# Substitutions in a minibinder against UPF0102 protein HRbin10_02586

The target is the bacterial UPF0102 protein HRbin10_02586.

Target sequence: MKPVSQKRSPSDLGALGERFALEFLKWRAGYRIVATHVVLPIGRSAQGARVLGELDIVAYDGDVLVFVEVKTRTSEDVALAEASVDRRKQRALSRAARAYRRWLHLEAAPYRFDLVTVVFGDGASPEITLTPGAFEDPMGSPRMLRQ

Starting binder: MSPEELAQYIFGLLPAIYLFADVGMEESALKSVREVLRTVKEMTEEEFEVLKRSYASYVGDEELAEELFKVIRESVKEGDEQKLLNFFKELVAQ

Predicted structure:
């Protein structure tokens, strides 16, 4: 049994949202959770400082390795259905996912990027939406065979 | 609601009670409690037993499922939503 050391902090809504996303992925989407809050080196800045990437949730959907980003919102923040990941974040996730796959020798494995949005409102539980394949890897080579 | 849809609905609410209680969002936990009790109150005994077995299988803990569903049944019978909330608050404190 994991300890009950989870903080009850005013700024914990994002952490709570991630816990709801994990339960949803496991229970209702049938994903197998591999890791959470993965932090790994992805390069160096122009100043030579080590740059770190982060992955919220790493899971499997069947044989597909899935990198899941979690967004937490309140009801009033969902006016534009944030069912997308902006391009800067897409690139950051792609770099982190590439590093993760190389570290574990999974470069040949099928993979994708998913989004889970958790919306806290007035209802009996948050509204959770899973968008499989929320974006294509911007650093992939879908049509050019160069290597 | 199909038995599968009913199970998914309840299985979303039970972790919500736990998670809200764990972070001290007691009113949110209570909303989840009320929805569980409302939904279970309309179940037949057969539906309730099927749901309990499904939960036991999912969590891999038959004893927890028996305890929890006994408290749910008692909470419905007695009209005592606090009983179920307190069960989860105790579970969180462990």
């Amino acid at each position: 049994m994991k300890p009950v050391s989870q903080k009850r902090s005013p700024s914990d809504l994002g952490a709570l949202g991630e816990r709801f996303a994990l339960e949803f992925l496991k229970w209702r989407a049938g994903y197998r959770i591999v890791a959470t809050h993965v932090v790994l080196p992805i390069g160096r800045s122009a100043q030579g400082a080590r740059v770190l990437g982060e992955l919220d949730i790493v899971a499997y959907d069947g044989d597909v390795l899935v990198f899941v980003e979690v967004k937490t919102r309140t009801s009033e923040d969902v006016a534009l259905a944030e069912a997308s990941v902006d391009r800067r974040k897409q690139r950051a996730l792609s770099r982190a996912a590439r590093a993760y796959r190389r570290w574990l020798h999974l470069e040949a494995a099928p993979y994708r990027f998913d989004l889970v949005t958790v919306v806290f409102g007035d209802g009996a539980s948050p509204e959770i939406t899973l968008t499989p394949g929320a974006f294509e890897d911007p650093m992939g080579s879908p049509r050019m065979l160069r290597q | 609601m199909s038995p599968e849809e009913l199970a998914q609905y309840i299985f979303g609410l039970l972790p919500a009670i736990y998670l809200f209680a764990d972070v001290g969002m007691e009113e949110s936990a209570l909303k989840s409690v009320r929805e569980v009790l409302r939904t279970v109150k309309e179940m037949t005994e057969e539906e309730f037993e099927v749901l309990k077995r499904s939960y036991a299988s999912y969590v891999g803990d038959e004893e927890l499922a028996e305890e929890l569903f006994k408290v749910i049944r008692e909470s419905v019978k007695e009209g005592d939503e606090q009983k179920l909330l307190n069960f989860f608050k105790e579970l969180v404190a462990q």

Every structure and outcome here is a computer prediction, with nothing measured in a lab.

## Step 1: P15D and E35R

Q: How does the starting binder respond to P to D at position 15 and E to R at position 35?

A: It is far less likely to bind, by the model, and remains the running best in its original form. P15, in helix 1, grazes target E23, and E35, in helix 2, rests on target A124. The variant has no reliable placement. D15 might repel E23, but either substitution could be responsible.

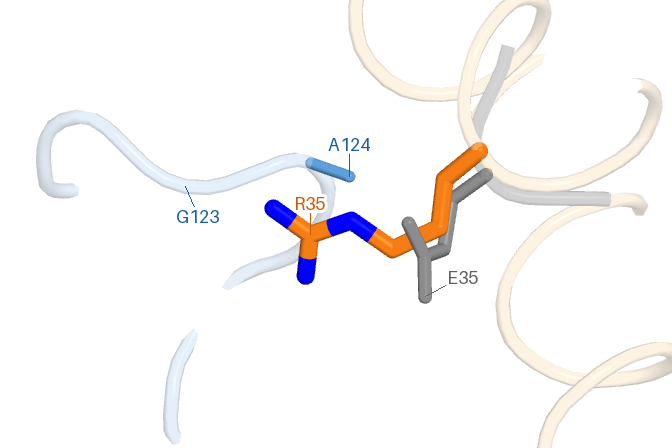
E35R near target G123 and A124, with the old side chain gray, the new one orange and target residues blue. Only one of the repeated predictions is pictured each time, with dashes for its possible hydrogen bonds; the text goes by what most predictions agree on, which may be fewer bonds.

## Step 2: P15I and L19I

Q: What follows from P to I at position 15 and L to I at position 19, both in helix 1?

A: The model finds binding more likely, making this the running best. I15 packs against target E23, which proline only brushed. I19 keeps leucine's contacts with target R19 and F20 and adds E23. Fuller packing or a more regular helix without proline may help, though neither substitution is isolated.

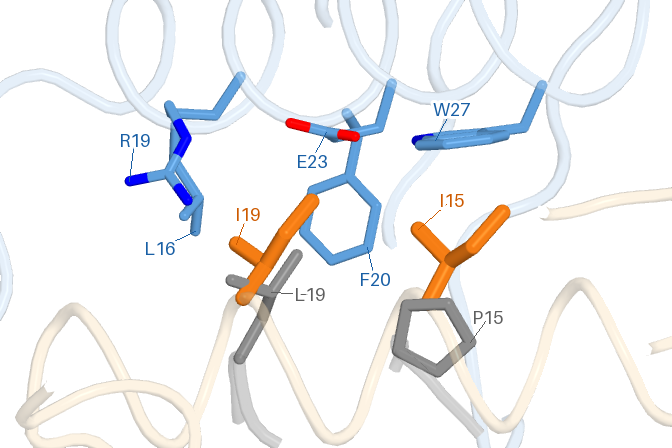
L19I and P15I with target L16, R19, F20, E23 and W27.

## Step 3: E35S

Q: What does E to S at position 35 do?

A: Predicted binding is about the same, so the running best stays. Serine scarcely reaches target A124, where glutamate packed, suggesting that this contact contributes little.

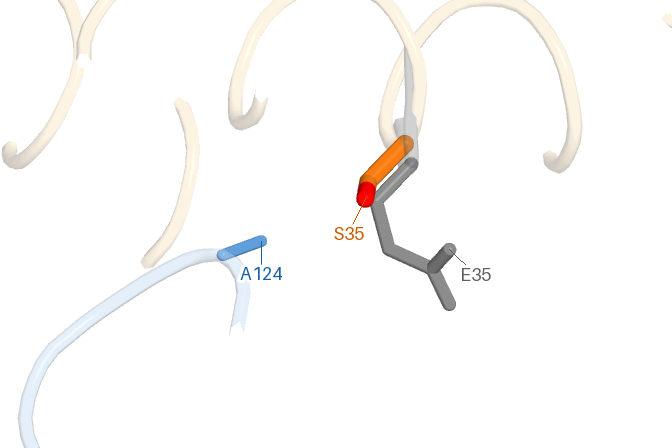
E35S beside target A124.

## Step 4: F20V

Q: How does F to V at position 20, in helix 1, fare?

A: Binding becomes far less likely, by the model, and valine is dropped. The binder's ring lies against target F20, whereas the variant finds no dependable pose. Valine is probably too short to cover this hydrophobic patch.

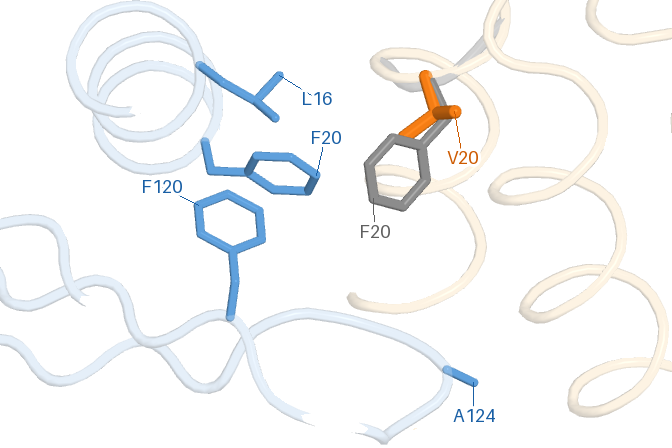
F20V laid onto the earlier pose, with target L16, F20, F120 and A124.

## Step 5: Q8Y and A16I

Q: What about Q to Y at position 8 with A to I at position 16, both in helix 1?

A: The model rates this pair far less likely to bind, and neither is kept. Q8 hydrogen-bonds to target R28, while A16 sits against target F20 and S125. The variant cannot be placed with confidence. Isoleucine may crowd alanine's site, though Y8 could also contribute.

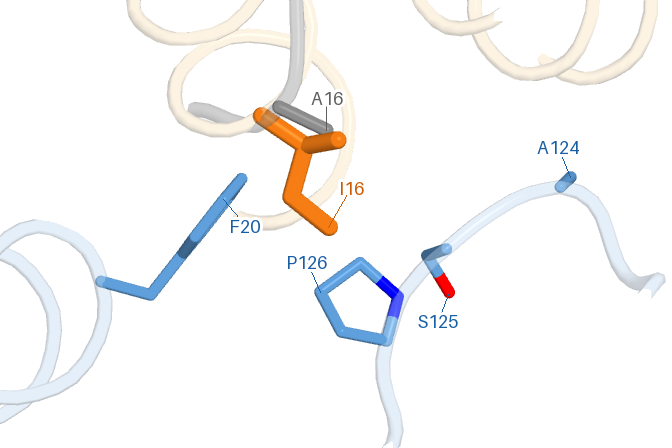
A16I with target F20, A124, S125 and P126.

## Step 6: L13N and Y58F

Q: What comes of L to N at position 13, in helix 1, and Y to F at position 58, in helix 3?

A: The variant is less likely to bind, by the model, and is set aside. L13 packs on target A124, but polar N13 only skims A124 and S125. F58 keeps tyrosine's contact with target W27 and loses R28. Either loss could matter.

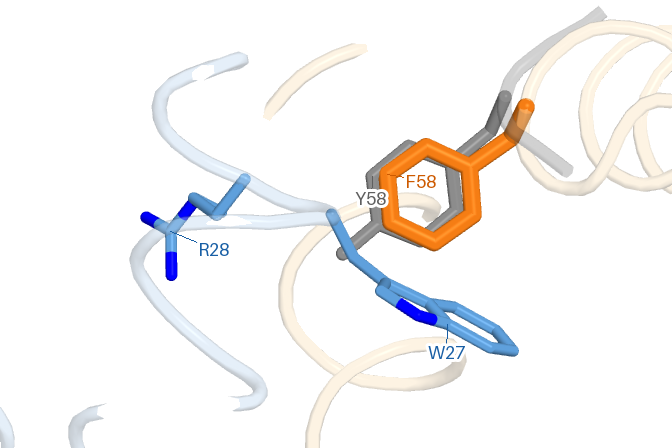
Y58F with target W27 and R28.

## Step 7: F20Y and L51S

Q: How do F to Y at position 20 and L to S at position 51, in helix 3, compare with the running best?

A: They make binding more likely, by the model, and both enter the running best. Y20 preserves the aromatic contact with target F20 and also reaches target L16. Position 51 has no lasting target contact either way. Tyrosine is the more obvious explanation, but serine could act indirectly.

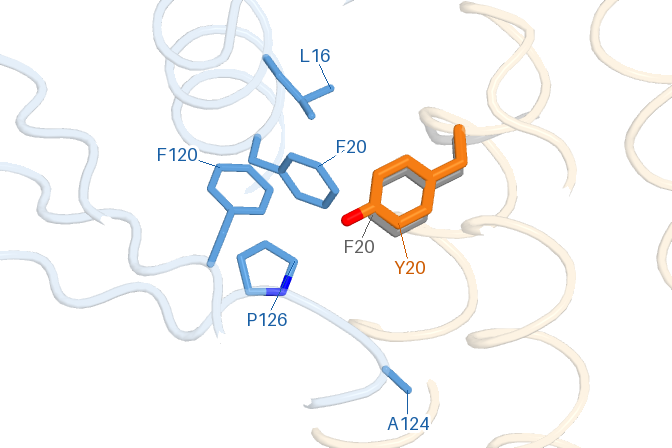
F20Y with target L16, F20, F120, A124 and P126.

## Step 8: F11D and S32E

Q: What happens with F to D at position 11, in helix 1, and S to E at position 32, in helix 2?

A: Predicted binding is far less likely, so both are discarded. F11 packs on target W27, while D11 merely grazes target R28. E32 touches target A124 but lacks serine's hydrogen bond to its backbone. Binder Q8 and L13 also lose contacts. Both acids seem poor replacements, though their effects cannot be separated.

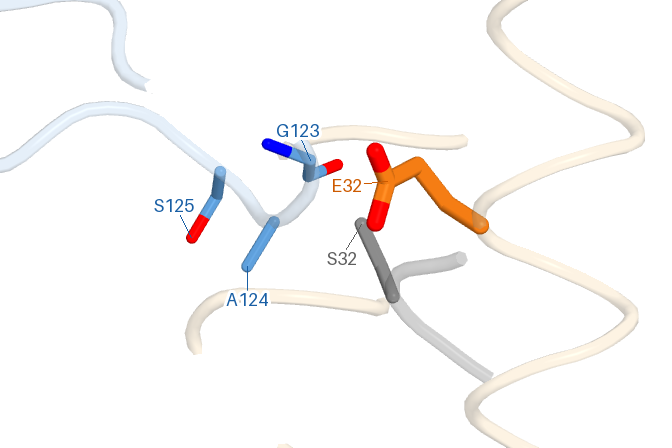
S32E with target G123, A124 and S125.

## Step 9: K31H

Q: What is the effect of K to H at position 31, in helix 2?

A: The model sees little difference, and K31 stays. Histidine gives up lysine's hydrogen bond to the backbone of target D122, keeps A124 and adds packing on G123. The bond appears replaceable.

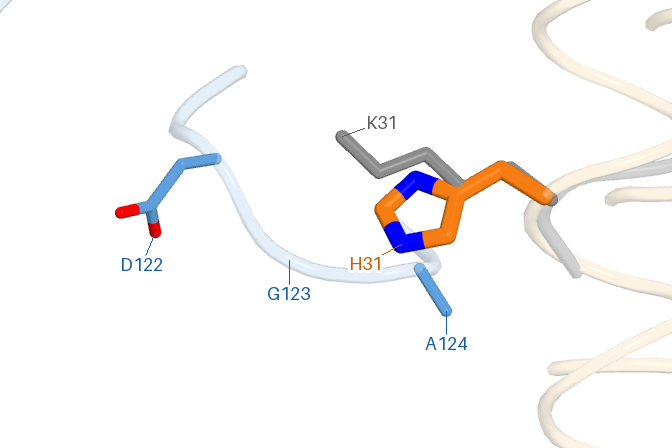
K31H with target D122, G123 and A124.

## Step 10: S32Y and Y58W

Q: How does the binder take S to Y at position 32 and Y to W at position 58?

A: It is far less likely to bind, by the model, leaving the running best unchanged. S32 bonds to the backbone of target A124, and Y58 lightly touches target W27. No convincing pose emerges for the variant. Tyrosine may not fit so near the target backbone, but W58 is not cleared.

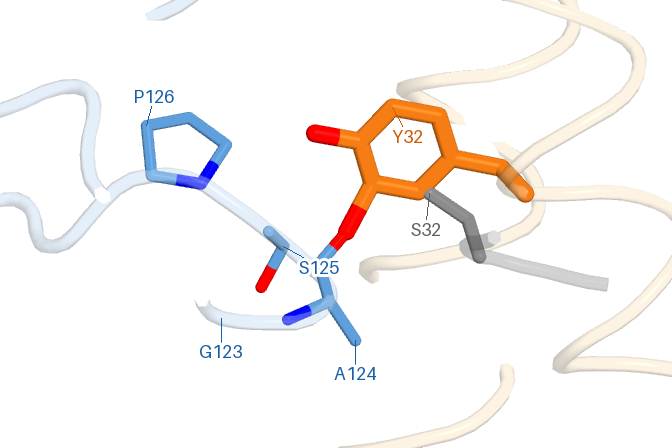
S32Y with target G123, A124, S125 and P126.

## Step 11: Y20V and Y58M

Q: What results from Y to V at position 20 and Y to M at position 58?

A: The model makes binding far less likely, and both tyrosines stay. Y20 covers target L16 and F20, while Y58 brushes target W27. The variant's placement is uncertain. Given step 4, losing the ring at position 20 is probably explanation enough.

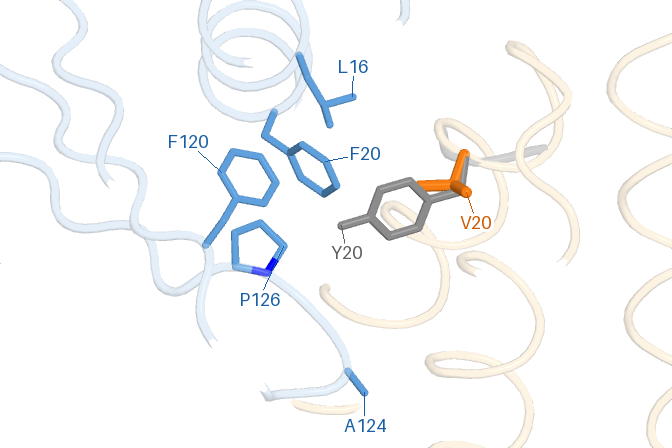
Y20V laid onto the earlier pose, with target L16, F20, F120, A124 and P126.

## Step 12: I15A and A16Q

Q: What do I to A at position 15 and A to Q at position 16 bring?

A: This variant is far less likely to bind, by the model, and is not kept. I15 packs on target E23 and W27, and A16 on target F20, but the variant has no reliable pose. Lost packing at 15, crowding at 16, or both could explain it.

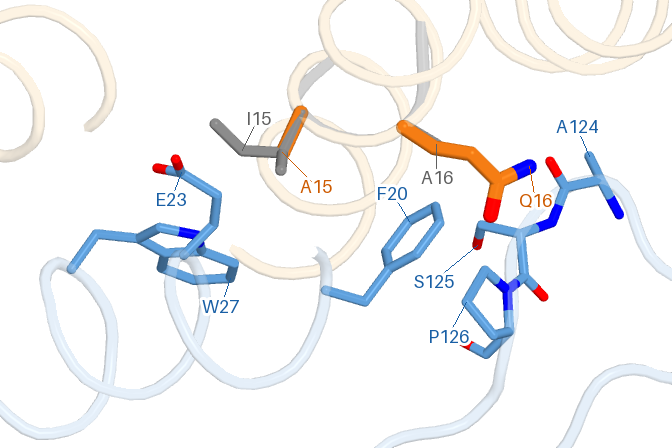
A16Q and I15A laid onto the earlier pose, with target F20, E23, W27, A124, S125 and P126.

## Step 13: L13I and Y58F

Q: How about L to I at position 13 with Y to F at position 58?

A: The predicted chance of binding holds roughly level, and the running best stands. I13 still packs on target A124, and F58 grazes target W27 as tyrosine does. This points to N13 as the problem in step 6, although the surrounding design has since changed.

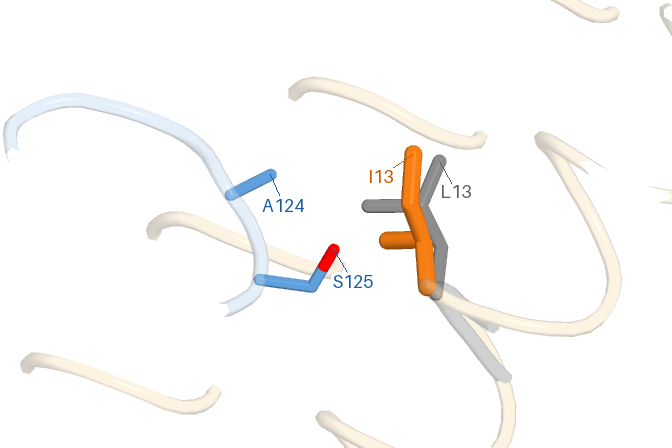
L13I with target A124 and S125.

## Step 14: A16L

Q: What does A to L at position 16 do alone?

A: By the model, binding is far less likely, so A16 remains. Alanine nestles against target F20, while the leucine variant has no trustworthy placement. Together with steps 5 and 12, this suggests little room beyond a methyl group.

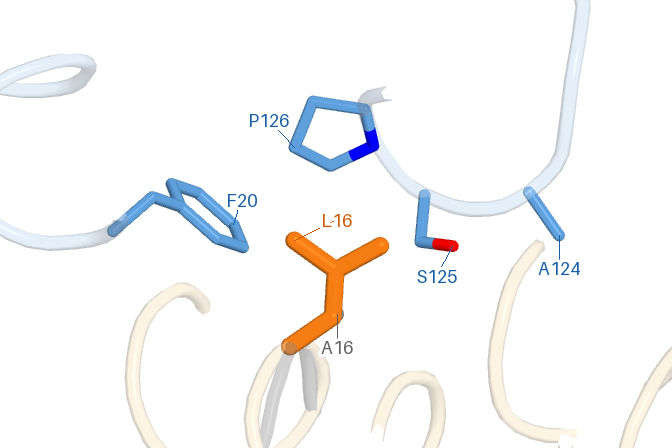
A16L laid onto the earlier pose, with target F20, A124, S125 and P126.

## Step 15: Q8E and E35T

Q: What follows Q to E at position 8 and E to T at position 35?

A: The model finds binding about as likely as before, and neither is adopted. E8 forms a salt bridge with target R28 in place of glutamine's hydrogen bond and packing. T35 maintains contact with target A124. The charge pair may simply replace what is lost.

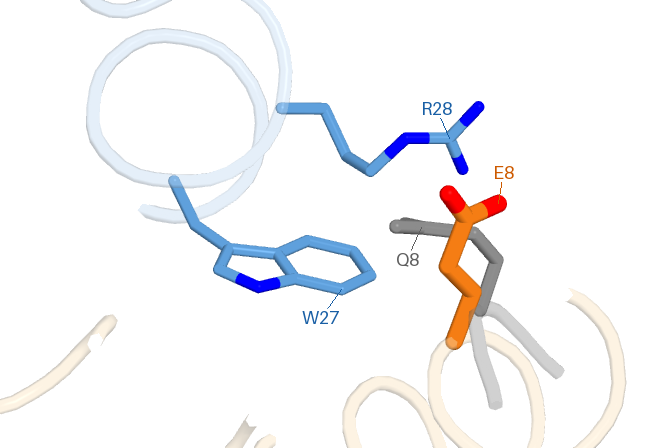
Q8E with target W27 and R28.

## Step 16: F11V

Q: How does F to V at position 11 fare?

A: The binder is more likely to bind, by the model, and becomes the running best. Both side chains pack on target W27, and binder Q8 loses its hydrogen bond to target R28. These contacts do not explain the gain, though they show that valine can reach W27.

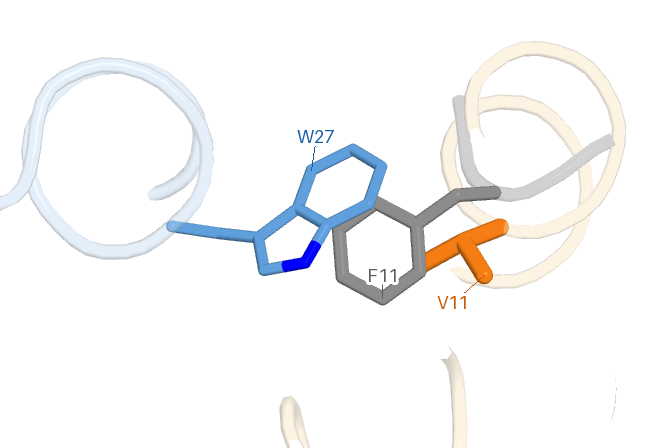
F11V beside target W27.

## Step 17: V11F and I19L

Q: What happens with V to F at position 11 and I to L at position 19?

A: Predicted binding barely moves, so V11 and I19 stay. F11 still meets target W27, and L19 still meets target R19 and F20. Binder Y20 and V23 pick up target L16 as binder M25 loses it, and binder K31 loses target A124. Valine's advantage may therefore depend on its neighbors.

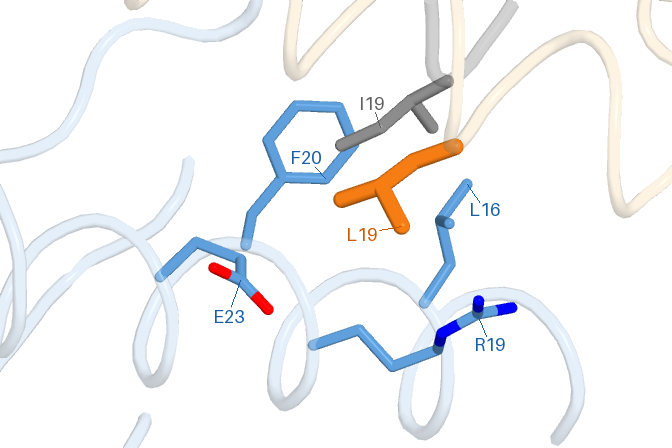
I19L with target L16, R19, F20 and E23.

## Step 18: I19Y

Q: What is the result of I to Y at position 19?

A: The model judges it far less likely to bind, and I19 is retained. Tyrosine keeps target R19 and F20 and adds packing and a hydrogen bond with target E23. Binder Y20 and V23 also gain target L16. The contacts do not account for the drop, though the ring may be an awkward fit.

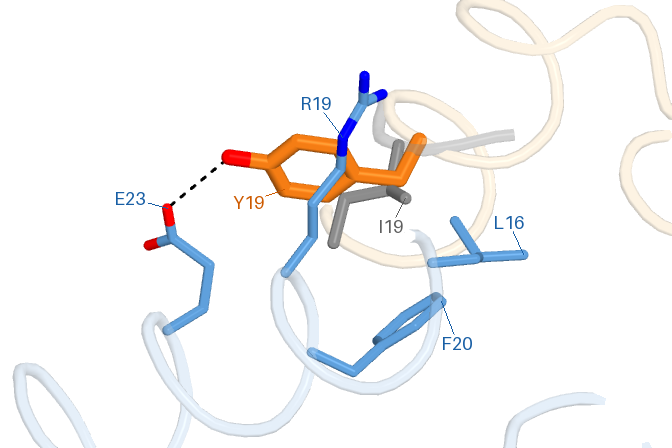
I19Y with target L16, R19, F20 and E23.

## The final design

The overall best comes from step 16 and carries F11V, P15I, L19I, F20Y and L51S. By the model, it is far more likely to bind than the start, with a confidently predicted interface.

Final binder: MSPEELAQYIVGLLIAIYIYADVGMEESALKSVREVLRTVKEMTEEEFEVSKRSYASYVGDEELAEELFKVIRESVKEGDEQKLLNFFKELVAQ

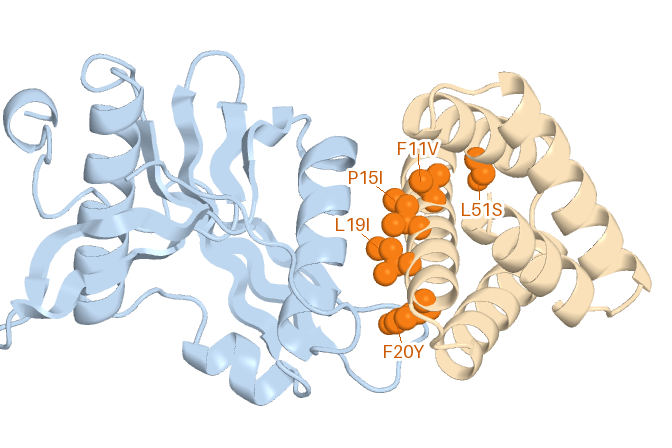
The final complex, with the target pale blue, the binder pale orange and side chains that differ from the start as orange spheres.

## What this target wants

The predictions favor a largely hydrophobic face on binder helix 1. Around target F20, they favor an aromatic ring at binder position 20, alanine at 16, and isoleucine or leucine at 19. Binder V11 and I15 cover target W27, and leucine or isoleucine at 13 meets target A124.

Binder S32 hydrogen-bonds to the backbone of target A124, and both variants replacing it fare much worse, though each has a second substitution. Binder D22 pairs with target R19 but is untested. Binder positions 8, 31, 35 and 58 tolerate some change.

The clearest things to avoid in the binder, by the model, are valine at 20, extra bulk at 16 and tyrosine at 19. Paired substitutions also caution against aspartate at 11 or 15 and asparagine at 13.